Side-chain swaps in an antibody Fv modelled against acyl carrier protein

Target, a bacterial acyl carrier protein: MTDEIKLELLADLFECEVEDLSAEMSVDEIENWDSMTKLSLIVLMDDECGKTLTSDGIKAFKTVRDIMDFMG

Starting Fv, numbered sequentially along each chain: VH: QVQLVQSGAEVKKPGASVKVSCKASGYEGTIFLIHWVRQAPGQGLEWMGWIIFAIYFTNFAQIFQGRVTLTRDTSISTAYMDLNRLKSDDTAVYYCARDHARHAKSLAFILHVWGAGTTVTVSS VL: DIQMTQSPSSLSASVGDRVTITCQASQDIGHYLNWYQQQPGKAPKLLIYDADQLPTGVPSRFSGSGSGTDFTFTISSLQPEDIGTYYCQQFYRSITFGGGTKLEIK

Every structure and binding outcome here comes from computational prediction, and none has been measured.

1. The first design changes heavy asparagine 59 to histidine, alanine 104 to aspartate and phenylalanine 109 to methionine, and light arginine 93 to leucine. It is predicted to bind more weakly than the starting Fv, which remains the parent sequence. In the parent, heavy Asn59 (CDR-H2) rests on target Ser35, while heavy Ala104 and Phe109 (CDR-H3) cover target Val43, Met36 and Leu39. Light Arg93 (CDR-L3) forms salt bridges with target Glu15 and Asp34. The variant cannot be placed reliably, so its contacts are unknown, but removing a positive charge and adding a negative one probably suits this acidic target poorly.

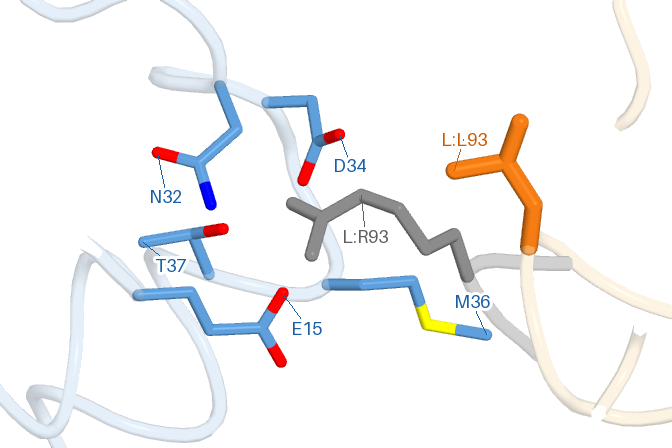
Light arginine 93 to leucine near target Glu15, Asp34 and Thr37, with the old side chain gray, the new one orange and target residues blue. These views use one predicted model apiece and draw its polar contacts as dashes; some don't hold up in repeat predictions, and the text doesn't count them.

2. Swapping heavy isoleucine 52 to tyrosine, heavy histidine 103 to alanine and light tyrosine 32 to histidine is predicted to stabilize the complex. Heavy Tyr52 (CDR-H2) keeps the contacts with target Leu39 and Ile42, and nearby heavy Phe57 gains target Ser35 and Leu39. Heavy Ala103 (CDR-H3) gives up packing against target Asp47, and light His32 (CDR-L1) just reaches target Glu15. The ring may help CDR-H2 settle against the hydrophobic helix face, although no swap is tested alone. This design becomes the parent sequence.

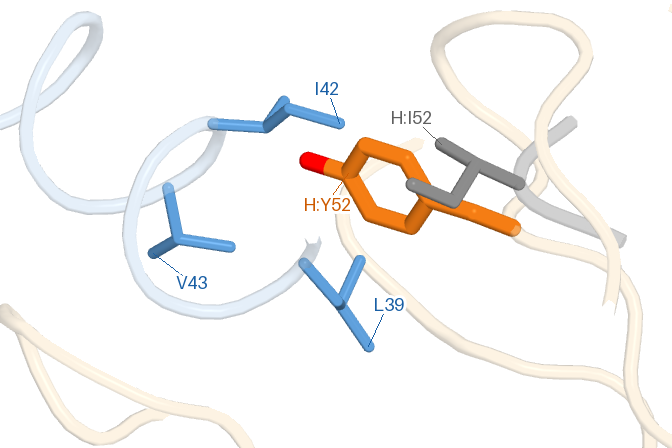
Heavy isoleucine 52 to tyrosine, with target Leu39, Ile42 and Val43.

3. With heavy asparagine 59 to aspartate, heavy leucine 107 to asparagine and light histidine 32 to arginine, the design is predicted to bind much more tightly. Light Arg32, longer than histidine and dependably charged, turns a marginal contact with target Glu15 into a salt bridge, the likeliest source of the gain. Heavy Asp59 lies against target Ser35 as asparagine did, and heavy position 107 (CDR-H3) has no stable contact before or after. All three swaps are carried forward.

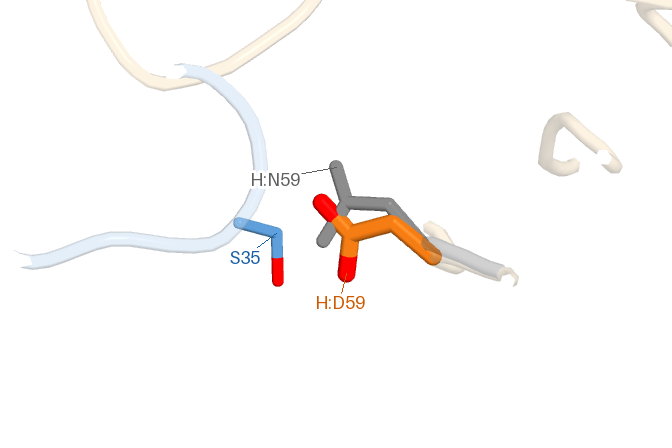
Heavy asparagine 59 to aspartate, with target Ser35.

4. Heavy leucine 33 to valine, isoleucine 55 to valine and aspartate 59 to asparagine are together predicted to destabilize the complex greatly. Heavy Val55 (CDR-H2) loses target Ile42 and only brushes target Leu53. Heavy Val33 (CDR-H1) still meets target Leu39, and heavy Asn59 still meets target Ser35. Shortening two hydrophobic side chains at once may loosen the packing, but the contacts do not account well for so large a loss. The parent sequence is retained.

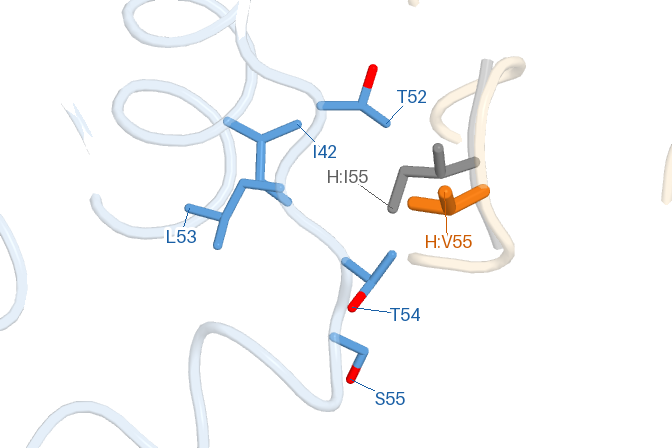
Heavy isoleucine 55 to valine, with target Ile42, Leu53 and Thr54.

5. This design takes heavy tryptophan 50 to isoleucine, tyrosine 52 to glutamate and phenylalanine 57 to valine, and is predicted to bind far more weakly. The three CDR-H2 rings of the parent jointly cover target Ser35, Lys38, Leu39 and Ile42. Their replacements reach only Leu39, and the Fv shifts on the target. The loss of broad aromatic surface, with a carboxylate placed against a hydrophobic patch, is a plausible cause. None of the swaps is kept.

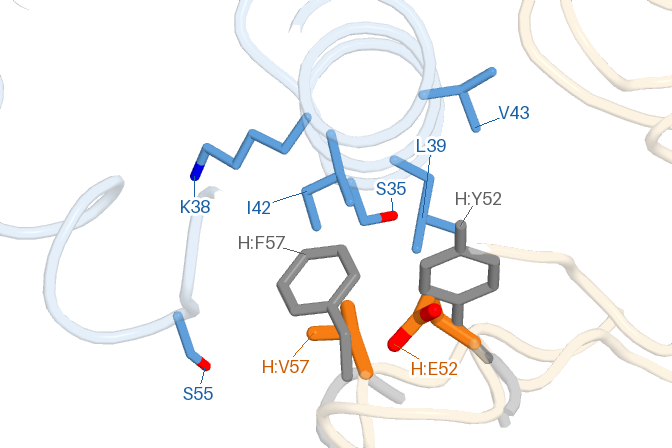
Heavy phenylalanine 57 to valine and tyrosine 52 to glutamate, with target Ser35, Lys38, Leu39 and Ile42.

6. Heavy isoleucine 31 to lysine, alanine 54 to lysine, isoleucine 55 to valine and alanine 108 to leucine give a design predicted to bind more tightly. Where isoleucine only grazed target Asp46, heavy Lys31 (CDR-H1) forms salt bridges with both Asp46 and Asp47. Heavy Lys54 (CDR-H2) also pairs with Asp46, and heavy Leu108 (CDR-H3) reaches target Leu39, contacts that neither alanine made. Heavy Val55 here touches target Ile42 and Thr54, so its poor fit in design 4 appears to depend on context. Better matching of charge and hydrophobic surface probably explains the gain, and this becomes the parent sequence.

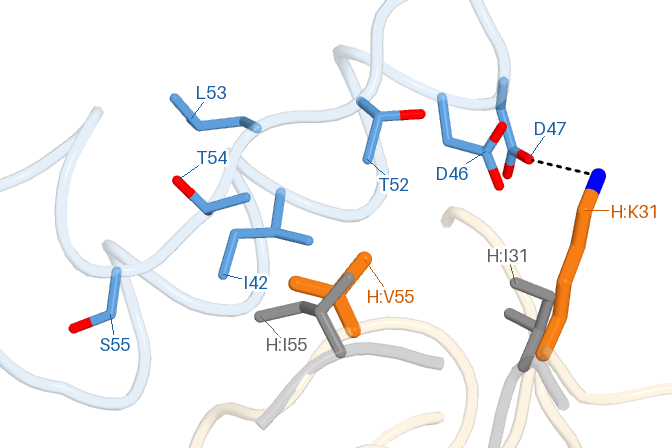
Heavy isoleucine 55 to valine and isoleucine 31 to lysine, with target Ile42, Asp46, Asp47 and Thr54.

7. Changing heavy phenylalanine 57 to valine, aspartate 59 to glutamate, lysine 105 to glutamate and leucine 108 to tyrosine is predicted to destabilize the complex severely. Heavy Phe57 spans target Ser35, Lys38, Leu39, Ile42, Ser55 and Ile58, whereas valine keeps only Ile42. The charge reversal at heavy position 105 (CDR-H3) removes a salt bridge with target Glu15, and heavy Glu59 leaves target Ser35 as the Fv shifts. Heavy Tyr108 adds target Val43, apparently too little to compensate. The parent sequence stands.

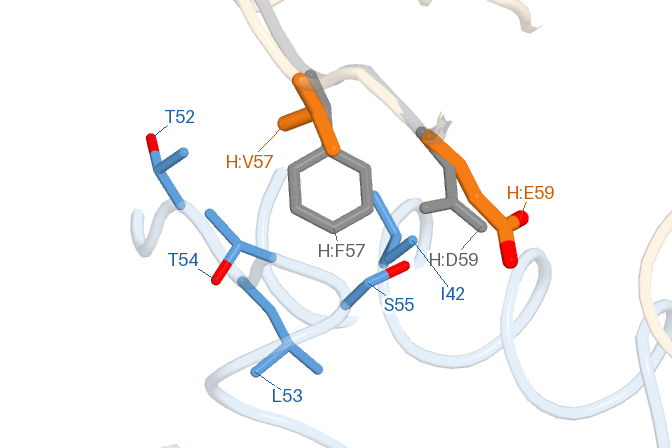
Heavy phenylalanine 57 to valine and aspartate 59 to glutamate near target Ile42 and Ser55, with the old Fv laid onto the new pose.

8. The next design combines heavy tyrosine 56 to glutamine, heavy phenylalanine 57 to leucine and light arginine 32 to tyrosine. It is predicted to bind much more weakly and is set aside. Heavy Leu57 holds target Lys38, Leu39 and Ile42 but loses Ser35, Ser55 and Ile58, suggesting that hydrophobicity cannot replace the reach of a ring. Light Tyr32 forfeits the salt bridge with target Glu15, which may matter as much. Heavy position 56 (CDR-H2) only skims target Ser55 in either form.

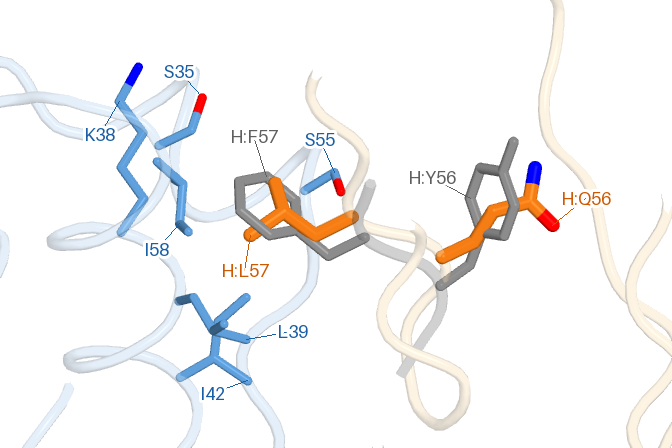
Heavy phenylalanine 57 to leucine and tyrosine 56 to glutamine, with target Lys38, Leu39, Ile42 and Ser55.

9. Heavy tyrosine 52 to tryptophan, heavy valine 55 to isoleucine and light tyrosine 92 to lysine leave predicted binding about the same. Heavy Trp52 keeps target Leu39 and Val43 but loses Ile42, while heavy Ile55 keeps Ile42 but loses target Thr54. Light Lys92 (CDR-L3) forms a salt bridge with target Glu15 where tyrosine had no stable contact. Gains and losses may cancel, or a further cation may add little at a glutamate already paired with light Arg32 and heavy Lys105. The parent sequence is unchanged.

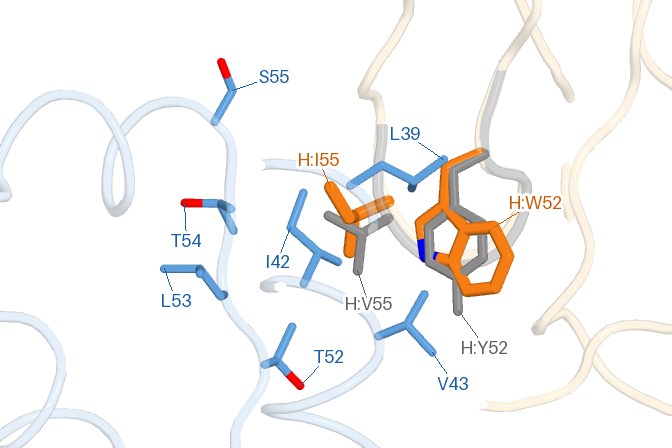
Heavy valine 55 to isoleucine and tyrosine 52 to tryptophan, with target Leu39, Ile42, Val43 and Thr54.

10. When heavy phenylalanine 57 goes to serine, alanine 103 to valine and leucine 108 to isoleucine, the complex is predicted to be far less stable. Small, polar heavy Ser57 makes only faint contact with target Leu39 and Ile42, leaving most of the ring's footprint uncovered, which is probably the main cost. Heavy Ile108 still meets target Leu39, but heavy Val103 loses alanine's slight contacts, and heavy Lys105 no longer pairs with target Glu15. The swaps are dropped.

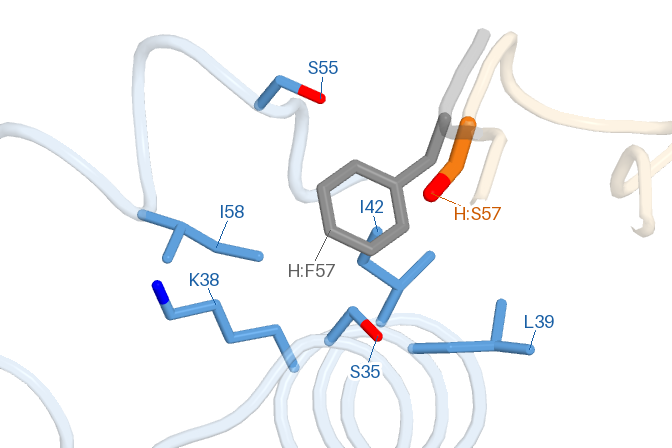
Heavy phenylalanine 57 to serine, with target Ser35, Lys38, Leu39, Ile42, Ser55 and Ile58.

11. A design bearing heavy leucine 33 to phenylalanine, arginine 102 to leucine and alanine 103 to asparagine is predicted to bind far more weakly. Heavy Phe33 extends from target Leu39 to Val43, while heavy Leu108 loses Leu39, so the ring may crowd its neighbor. In CDR-H3, heavy Leu102 loses arginine's glancing contact with target Val43 along with its positive charge, and heavy Asn103 only grazes target Asp47. These modest changes do not fully explain the size of the loss. The parent sequence is kept.

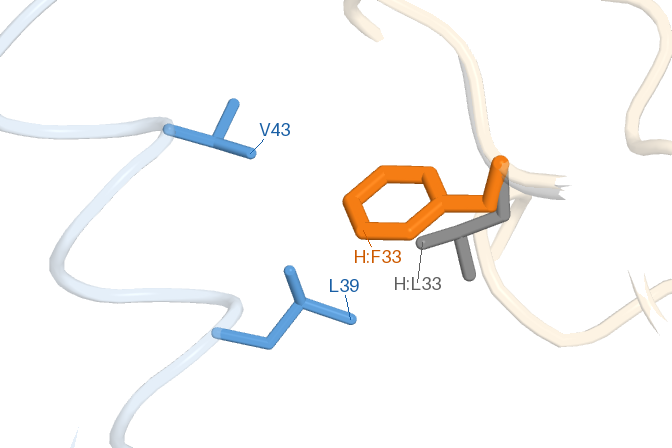
Heavy leucine 33 to phenylalanine, with target Leu39 and Val43.

12. Heavy tyrosine 52 to leucine, light arginine 32 to asparagine and light phenylalanine 91 to isoleucine are predicted to destabilize the complex. Heavy Leu52 retains target Leu39 and Ile42 but misses Val43, and heavy residues 54, 55 and 57 each lose a packing contact. Light Asn32 loses the salt bridge with target Glu15, although light Arg93 picks one up, perhaps softening the effect. Light position 91 (CDR-L3) stays at the fringe of target Met36. Nothing is carried forward.

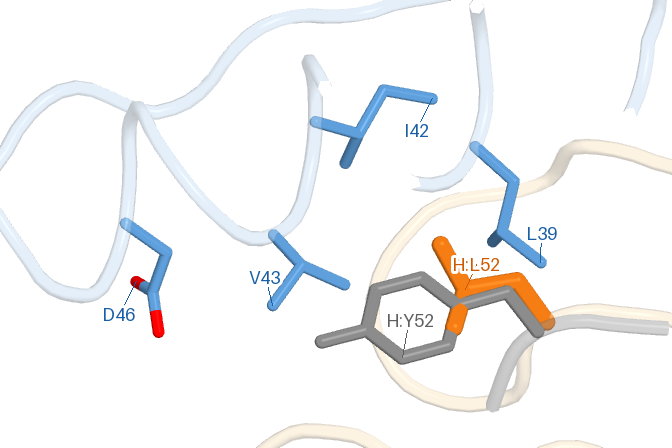
Heavy tyrosine 52 to leucine, with target Leu39, Ile42, Val43 and Asp46.

13. Swapping heavy leucine 33 to glycine, heavy alanine 103 to glycine and light arginine 93 to asparagine yields a design predicted to bind more weakly. Neither glycine contacts the target steadily, so target Leu39 loses a packing partner, and the loops may become more flexible. Neutral light Asn93 cannot maintain the salt bridge with target Asp34, and the bridge from heavy Lys105 to target Glu15 also disappears. Any of these losses could contribute, and the parent sequence stays.

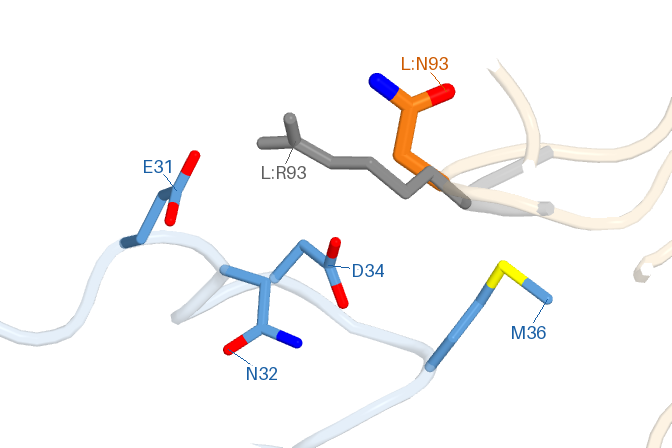
Light arginine 93 to asparagine, with target Asn32, Asp34 and Met36.

14. Here heavy leucine 33 to glycine and leucine 108 to arginine accompany light tyrosine 92 to lysine and arginine 93 to phenylalanine. The combination is predicted to destabilize the complex greatly and is not kept. Heavy Gly33 again loses target Leu39, and heavy Arg108 brings a charge against that nonpolar residue. Light Phe93 gives up the salt bridge with target Asp34, while light Lys92 this time finds no stable partner. Positive charge seems useful only where it can reach a carboxylate.

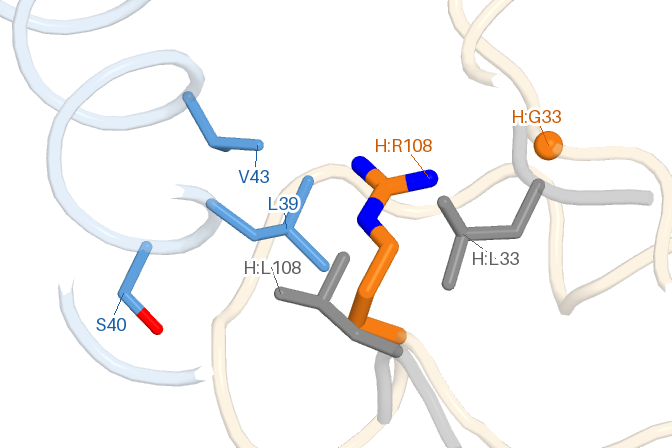
Heavy leucine 108 to arginine and leucine 33 to glycine, with target Leu39, Ser40 and Val43.

15. With heavy tyrosine 52 to leucine, leucine 108 to phenylalanine and phenylalanine 109 to leucine, the Fv is predicted to bind more weakly. Heavy Leu52 again misses target Val43, which heavy Phe108 now reaches, and heavy Leu109 keeps target Met36 but loses Leu39. Heavy Lys54 also stops packing against target Asp46, as in design 12. The repeated pattern suggests that a ring at heavy position 52 supports the surrounding loop. The parent sequence is retained.

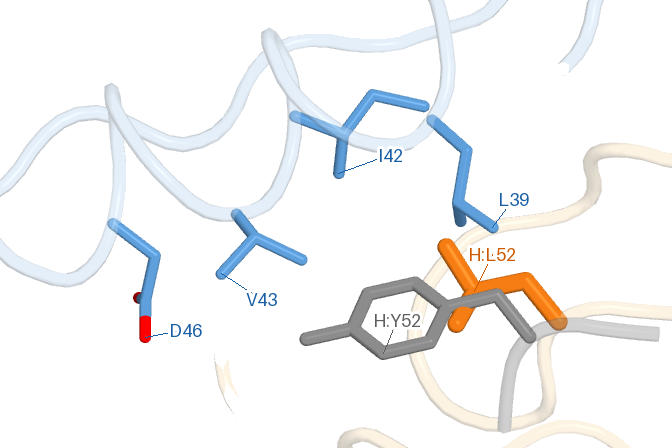
Heavy tyrosine 52 to leucine, shown beside target Leu39, Ile42, Val43 and Asp46.

16. Heavy leucine 33 to glutamine, phenylalanine 57 to tyrosine and phenylalanine 109 to tyrosine are predicted to leave the stability of the complex essentially unchanged. Heavy Tyr57 preserves every contact of the phenylalanine, consistent with the ring being what matters. Heavy Gln33, close to leucine in size, still lies against target Leu39. Heavy Tyr109 keeps target Met36 and loses Leu39, so that particular contact appears dispensable. The parent sequence is not replaced.

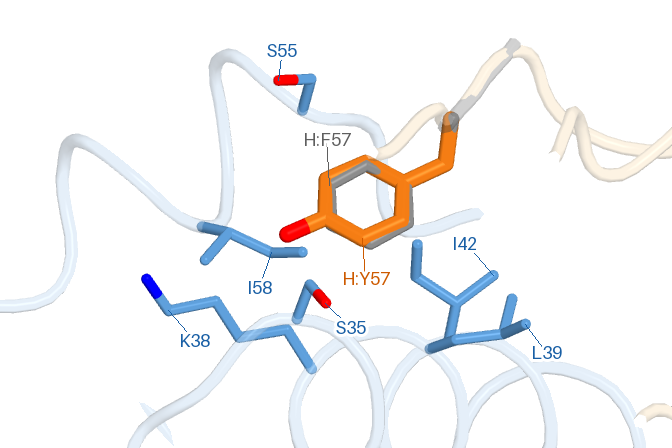
Heavy phenylalanine 57 to tyrosine, with target Ser35, Lys38, Leu39, Ile42, Ser55 and Ile58.

The best sequence overall is design 6, which also carries swaps from designs 2 and 3. Its interface is modelled with confidence, and it is predicted to bind much more tightly than the starting Fv.

Final sequence: VH: QVQLVQSGAEVKKPGASVKVSCKASGYEGTKFLIHWVRQAPGQGLEWMGWIYFKVYFTDFAQIFQGRVTLTRDTSISTAYMDLNRLKSDDTAVYYCARDHARAAKSNLFILHVWGAGTTVTVSS VL: DIQMTQSPSSLSASVGDRVTITCQASQDIGHRLNWYQQQPGKAPKLLIYDADQLPTGVPSRFSGSGSGTDFTFTISSLQPEDIGTYYCQQFYRSITFGGGTKLEIK

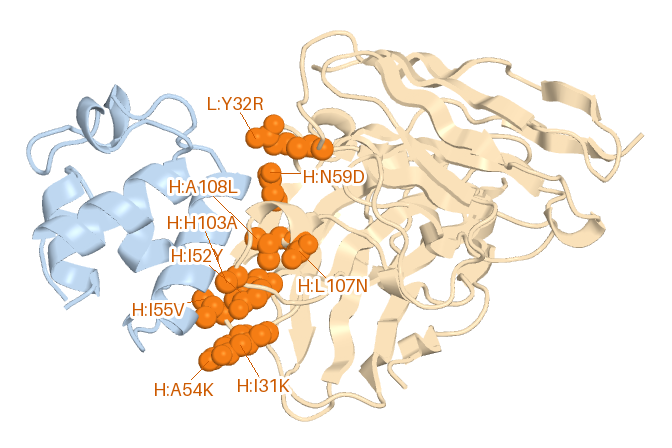
The whole final complex, with the target pale blue, the Fv pale orange and side chains that differ from the start as orange spheres.

The predictions favor a binder that covers the helical patch at target Met36, Leu39, Ile42 and Val43 with aromatic and aliphatic side chains. The clearest preference is for phenylalanine or tyrosine at heavy position 57, since every design lacking a ring there is predicted to bind far more weakly. Tyrosine or tryptophan suits heavy position 52, with heavy Trp50 and Phe109 completing the aromatic surface. Medium-sized side chains fit at heavy positions 33 and 108, and valine or isoleucine at heavy position 55.

Around this patch, the predictions favor positive charges with specific partners: heavy Lys31 and Lys54 at target Asp46 and Asp47, light Arg32 and heavy Lys105 at target Glu15, and light Arg93 at target Asp34. Heavy Asp59 at target Ser35 shows that an acid can be accommodated beside a polar residue. Because swaps are always tested in groups, these individual preferences remain inferences. The predictions argue against removing the CDR-H2 rings, placing glycine or bulky phenylalanine at heavy position 33, putting charge against target Leu39, and neutralizing or reversing the charges that pair with the target's acidic residues.